Scientist: The target is the H/ACA RNA-protein complex protein Gar1 from an Archaeoglobi archaeon: MTVENNRRRKGKKRGKFRKLGTVLGMSSQRNLIVRMECSEIPKLNSQVFDKRKRRIGFIFDIIGPVSGPYAVVKCEIPPEEVKDEILYVW

The starting nanobody, numbered sequentially, is: EVQLVESGGGLVQPGGSLRLSCAASGYNVSSMNSGWYRQAPGKGREFVAAILALGILVYADSVKGRFTISRDNSKNTVYLQMNSLRAEDTAVYYCAAREPRAFPKYYWGQGTQVTVSS

Predicted structure:
Amino acid sequence: MTVENNRRRKGKKRGKFRKLGTVLGMSSQRNLIVRMECSEIPKLNSQVFDKRKRRIGFIFDIIGPVSGPYAVVKCEIPPEEVKDEILYVW
Amino acid sequence: EVQLVESGGGLVQPGGSLRLSCAASGYNVSSMNSGWYRQAPGKGREFVAAILALGILVYADSVKGRFTISRDNSKNTVYLQMNSLRAEDTAVYYCAAREPRAFPKYYWGQGTQVTVSS
């Protein structure tokens, strides 16, 4: 009897793994401030990853002018463990 | 109708201080994301500071340690205390308000001029 790894029941689709932007700093309340450098602004609650595709957290809010927005990323890991300067959305 | 009225701008020497005020009407400042933005001649509008409805404070790197955003719910007013002013802080400063998580829709004030010159 052969056991098959069946993934035909699709859940959520993911877009392409792409750059969100550069981490500028951390707020006192464990949020990362990211200068957005993406051509398409992600939706709120989009998952945020490091370059190794580890989930860091999610986009909590977007602030700033439309021509140069910033993401407020709520960390789901300790923010001091975020070493990468570039973060990603998928 | 939502209205934002900035005041407190002016001419100040380098190293000086100013306090900007943004008097809000048509909403409670406690329920909105409030912020300050600035625009120097020939440049795009730049984020300065924000106080989110949840109380989270966010500052642009260029102003951290020198500027403080705050709000007074009883006066329905948002403030920007600007210390250690530099020539590069010269700009028109705009107050903005937005419902949480409703980017990119903002309500804007008319702006107040801040000029830092010797």

Colleague: All structures and binding effects here are predicted by a model, not measured in a laboratory.

Scientist: What does Ile56→Phe/Val58→Ile do in the nanobody's CDR2?

Colleague: Computed binding holds about level, so the starting design remains the incumbent, our best so far. Both side chains grow and stay hydrophobic, but neither design has a reliable pose.

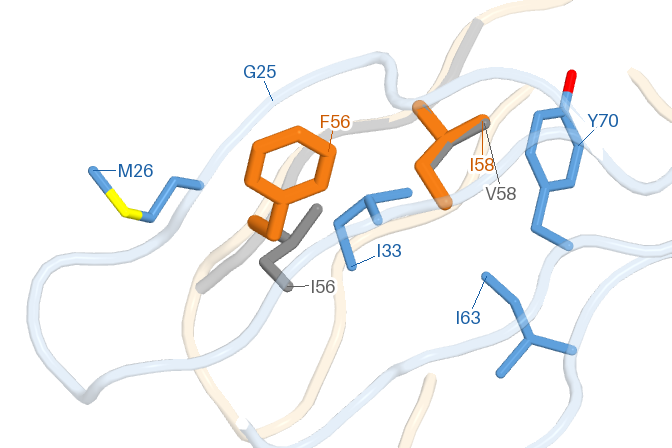
Ile56→Phe/Val58→Ile near target Met26, Ile33 and Tyr70, with old side chains gray, new ones orange and target residues blue. Throughout, dashed lines are the polar contacts of just the one model drawn; the description keeps to bonds found in a majority of the models.

Scientist: And Pro100→Leu/Tyr106→Arg in CDR3?

Colleague: Computed binding goes down. The loop loses a rigid proline and trades a ring for a charge, but no dependable pose shows which matters.

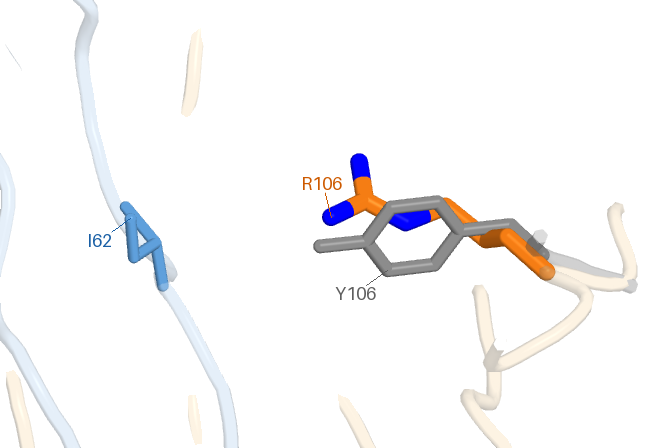
Tyr106→Arg near target Ile62.

Scientist: What about Leu54→Phe in CDR2 with Arg101→Pro/Pro104→Gln/Tyr106→Thr in CDR3?

Colleague: This variant also sends computed binding down. Its placement is uncertain, so contacts offer no explanation.

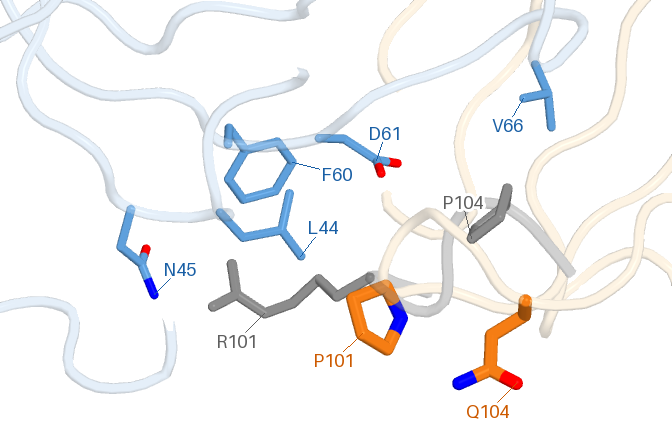
Arg101→Pro/Pro104→Gln with target Leu44, Phe60, Asp61 and Val66.

Scientist: How does Gly55→Ser/Val58→Leu/Arg101→Ile/Tyr106→Gly fare across those loops?

Colleague: Computed binding goes down, and docking remains unresolved. We keep the starting design.

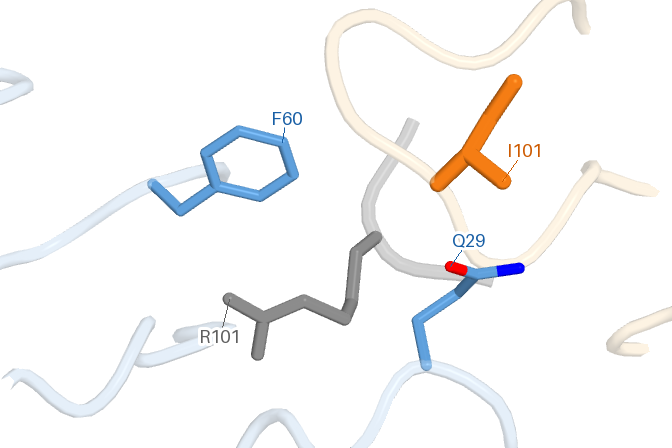
Arg101→Ile with target Gln29 and Phe60.

Scientist: What about Asn33→His in CDR1 with Leu54→Asp/Ile56→Phe/Val58→Ile?

Colleague: Computed binding goes up sharply, making this the incumbent, and a defined pose emerges. His33 hydrogen-bonds to target Asp61 and rests against Ile63. Asp54 hydrogen-bonds to target Ser27 and, through its backbone, Ser28. Phe56 covers the target's Gly25 to Ser27 and Ile33, while Ile58 meets target Tyr70.

The mutations at 56 and 58 made no difference by themselves, so His33, Asp54 or both seem necessary, perhaps because hydrogen bonds help fix an orientation.

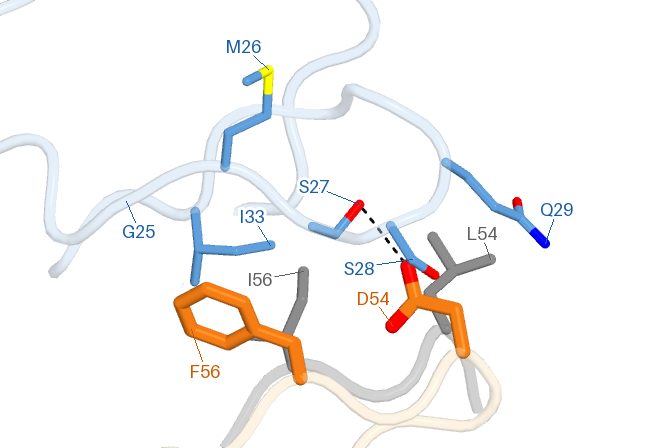
Ile56→Phe/Leu54→Asp beside target Gly25 to Gln29 and Ile33.

Scientist: Building on that, what does Phe56→Arg with Arg98→Lys in CDR3 do?

Colleague: Computed binding goes down steeply, and the pose becomes unreliable. Arg98 had a salt bridge to target Asp61 and a hydrogen bond to the Ile62 backbone; lysine keeps the charge but may not manage both. Arginine may also suit Phe56's largely nonpolar patch poorly.

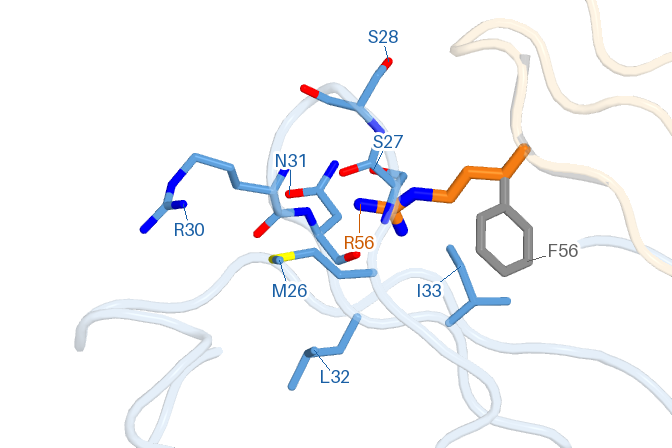
Phe56→Arg near target Met26, Ser27 and Ile33.

Scientist: And Arg101→Asp/Pro104→Tyr?

Colleague: Down goes computed binding, by a lot, with no clear pose left. Arg101 lay against target Leu44 and Phe60 and hydrogen-bonded to the Phe60 backbone, whereas Pro104 only grazed target Val66. Aspartate is probably too short and puts negative charge near target Asp61, though the tyrosine could contribute.

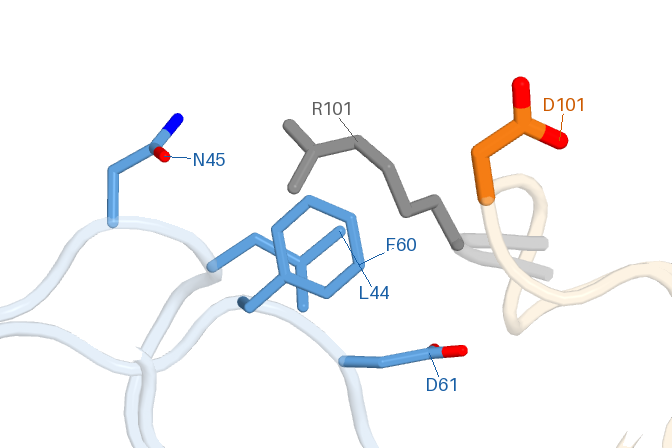
Arg101→Asp with target Leu44, Asn45, Phe60 and Asp61.

Scientist: How about Asp54→Gly/Pro104→Leu?

Colleague: Computed binding goes down heavily. Glycine keeps backbone bonding to target Ser28 but gives up the contacts with Ser27 and Gln29, and Leu104 finds no steady partner. Framework residues Tyr37 and Phe47 also lose their packing on target Pro65 and Tyr70, suggesting the whole interface loosens.

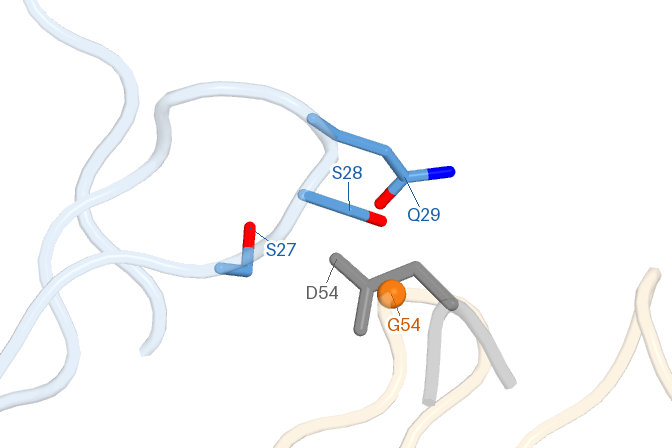
Asp54→Gly beside target Ser27, Ser28 and Gln29.

Scientist: What happens with Ile58→Phe/Arg101→Asn?

Colleague: The variant takes computed binding far down and has no trustworthy pose. Phenylalanine may crowd target Tyr70, where Ile58 sat, or asparagine may lack arginine's reach along target Phe60.

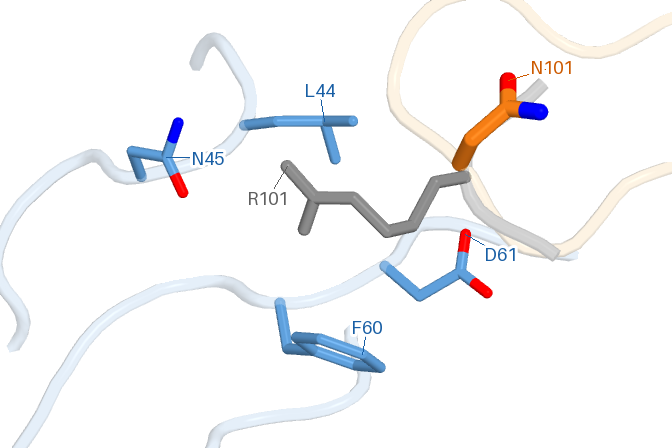
Arg101→Asn near target Leu44, Phe60 and Asp61.

Scientist: And Phe56→Tyr/Arg101→Leu?

Colleague: Computed binding goes down just as markedly, and the pose is again uncertain. Leucine cannot make Arg101's side-chain hydrogen bond, and tyrosine adds a hydroxyl where Phe56 packed near target Ile33. Either could be responsible.

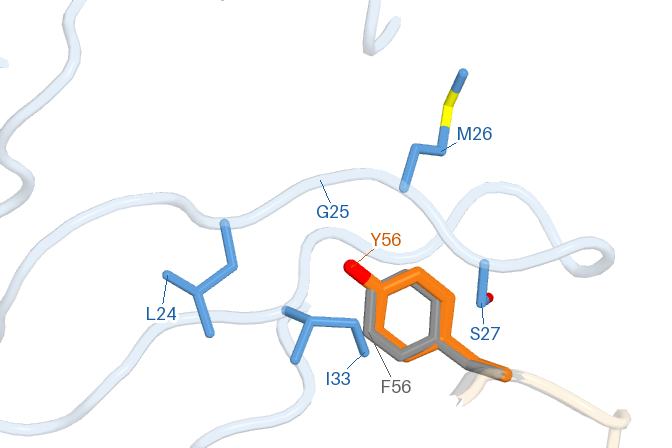
Phe56→Tyr with target Leu24 to Ser27 and Ile33.

Scientist: What about His33→Tyr/Phe56→Trp?

Colleague: Computed binding goes down a long way. Tyr33 still hydrogen-bonds to target Asp61, and Trp56 exchanges contact with target Ser27 for Leu24. But the framework again loses its packing on target Pro65 and Tyr70, so the larger rings may prop the nanobody away.

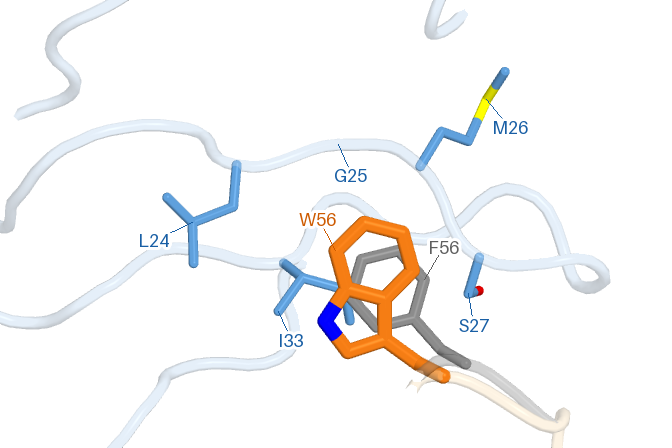
Phe56→Trp against target Leu24 to Ser27 and Ile33.

Scientist: How does Phe56→Asp/Tyr106→Thr compare?

Colleague: Computed binding goes up, and this becomes the incumbent. The pose shifts: where Phe56 offered packing, Asp56 hydrogen-bonds to target Ser27, Ser28 and Asn31 and to the backbone of Ser28 and Gln29. A small carboxylate seems well matched to this donor-rich loop, and Asp54 gives up its own bond to target Ser27.

Thr106 keeps the tyrosine's hydrogen bond to the target's Gly64 backbone, and framework Tyr37 now bonds there too. The credit cannot be divided between the mutations.

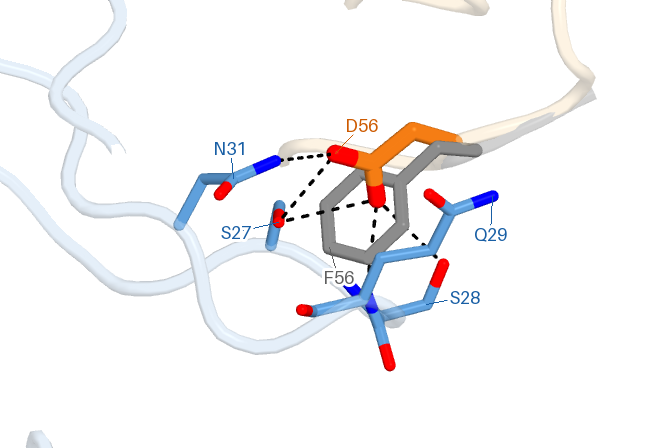
Phe56→Asp with target Ser27, Ser28, Gln29 and Asn31.

Scientist: And His33→Phe/Ile58→Tyr/Arg98→His/Arg101→Asn?

Colleague: Computed binding is essentially unchanged, so the incumbent stays. Phe33 loses the hydrogen bond to target Asp61, and Asn101 loses contact with target Asn45 and Phe60, while His98 keeps the bond to target Ile62. Ile58 now sat on target Ser27 and Ile33, and tyrosine extends that to Asn31, Leu32 and Val72, which may offset the losses.

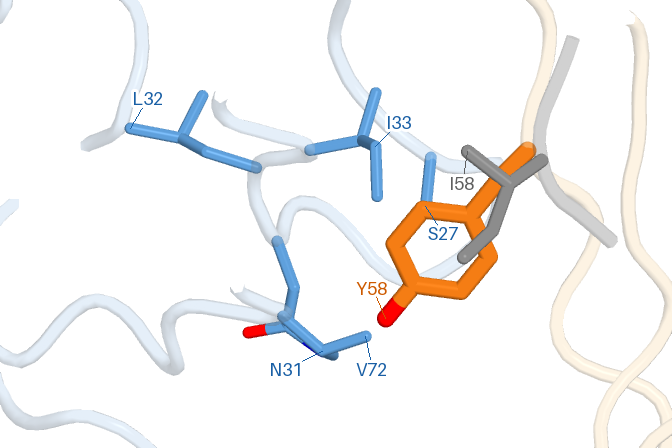
Ile58→Tyr among target Ser27, Asn31, Leu32, Ile33 and Val72.

Scientist: What does Met32→Tyr in CDR1 with Phe103→Leu in CDR3 do?

Colleague: It sends computed binding up, and both mutations carry forward. Neither position touches the target consistently, before or after. Arg98 gains a hydrogen bond to the target's Gly64 backbone, so the effect may be indirect, through loop shape.

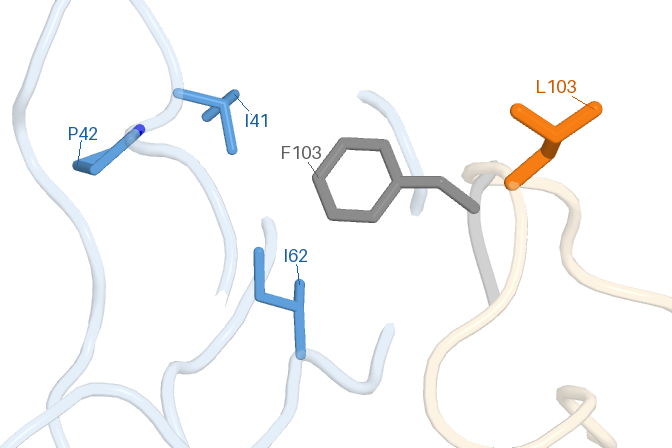
Phe103→Leu with target Ile41, Pro42 and Ile62.

Scientist: How about Asp54→Leu/Asp56→Leu?

Colleague: Computed binding goes down sharply. Asp54 was only brushing target Gln29, but Leu56 replaces the aspartate's hydrogen bonds with mere packing on target Gln29 and Asn31. Neighbouring Leu57 also loses its backbone bonds to target Ser28. Position 56 is the likelier cause, since leucine cannot satisfy those polar groups.

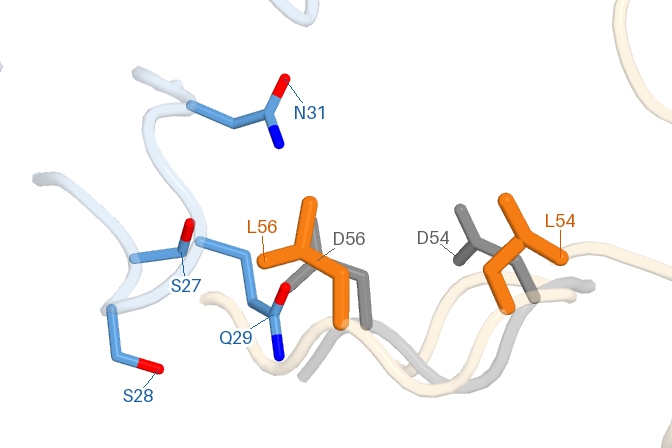
Asp54→Leu/Asp56→Leu beside target Ser27 to Gln29 and Asn31.

Scientist: And Gly55→Tyr/Asp56→Leu?

Colleague: Here computed binding goes far down, with no settled pose. The Asp56 carboxylate is removed again, and tyrosine may crowd the spot where Gly55 skimmed target Ser28 and Gln29.

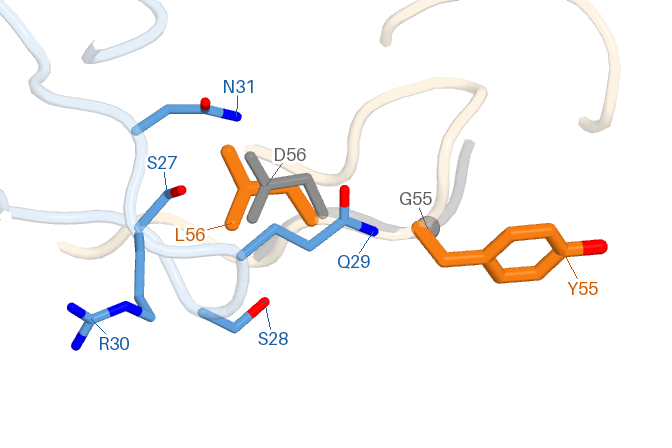
Gly55→Tyr/Asp56→Leu near target Ser27 to Asn31.

Scientist: What about Leu52→Ile/Leu57→Tyr in CDR2 with Pro100→Val/Pro104→Gly?

Colleague: Computed binding goes down substantially, and the contacts hardly explain it. Ile52 still meets target Val72, Tyr57 keeps the backbone bonds to target Ser28, and the prolines had only glancing contacts. Losing their rigidity might loosen CDR3.

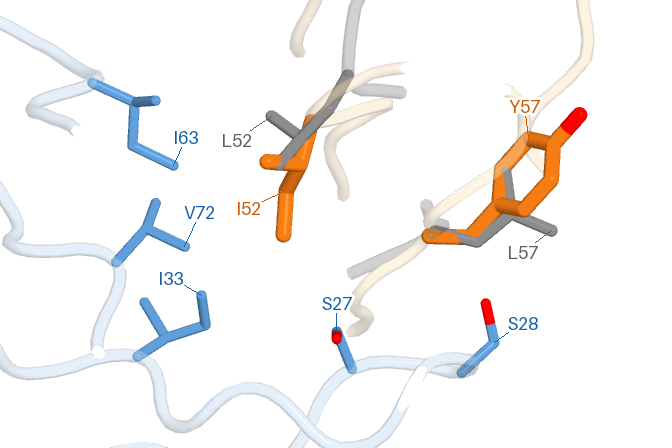
Leu52→Ile/Leu57→Tyr with target Ser27, Ser28, Ile33 and Val72.

Scientist: Which design comes out best overall?

Colleague: The one carrying Met32→Tyr/Asn33→His/Leu54→Asp/Ile56→Asp/Val58→Ile/Phe103→Leu/Tyr106→Thr. Its computed binding is far above the start's, and its interface is confidently predicted.

Its sequence is: EVQLVESGGGLVQPGGSLRLSCAASGYNVSSYHSGWYRQAPGKGREFVAAILADGDLIYADSVKGRFTISRDNSKNTVYLQMNSLRAEDTAVYYCAAREPRALPKTYWGQGTQVTVSS

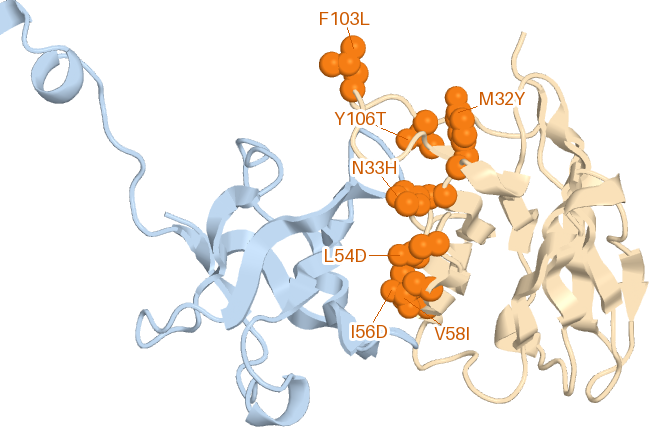
The final complex, target pale blue and binder pale orange, with side chains that differ from the start as orange spheres.

Scientist: So what does this target want from a binder?

Colleague: At the target's Ser27 to Asn31 stretch, the predictions favor a small hydrogen-bond acceptor, Asp56, beside backbone pairing from position 57. Along target Phe60 to Gly64, they favor side chains that both donate hydrogen bonds and pack: His33, Arg98 and Arg101, supported by Thr106. That set is not indispensable, since a variant replacing the histidine and both arginines held level alongside Tyr58.

Hydrophobic Leu52 and Ile58 cover target Val72 and Ile33, while framework aromatics Tyr37, Phe47 and Trp108 cover target Pro65 and Tyr70.

The predictions disfavor leucine in place of Asp56, enlarging the rings at 33 and 56 together, and replacing the CDR3 prolines, though each of these warnings comes from mutations made in combination.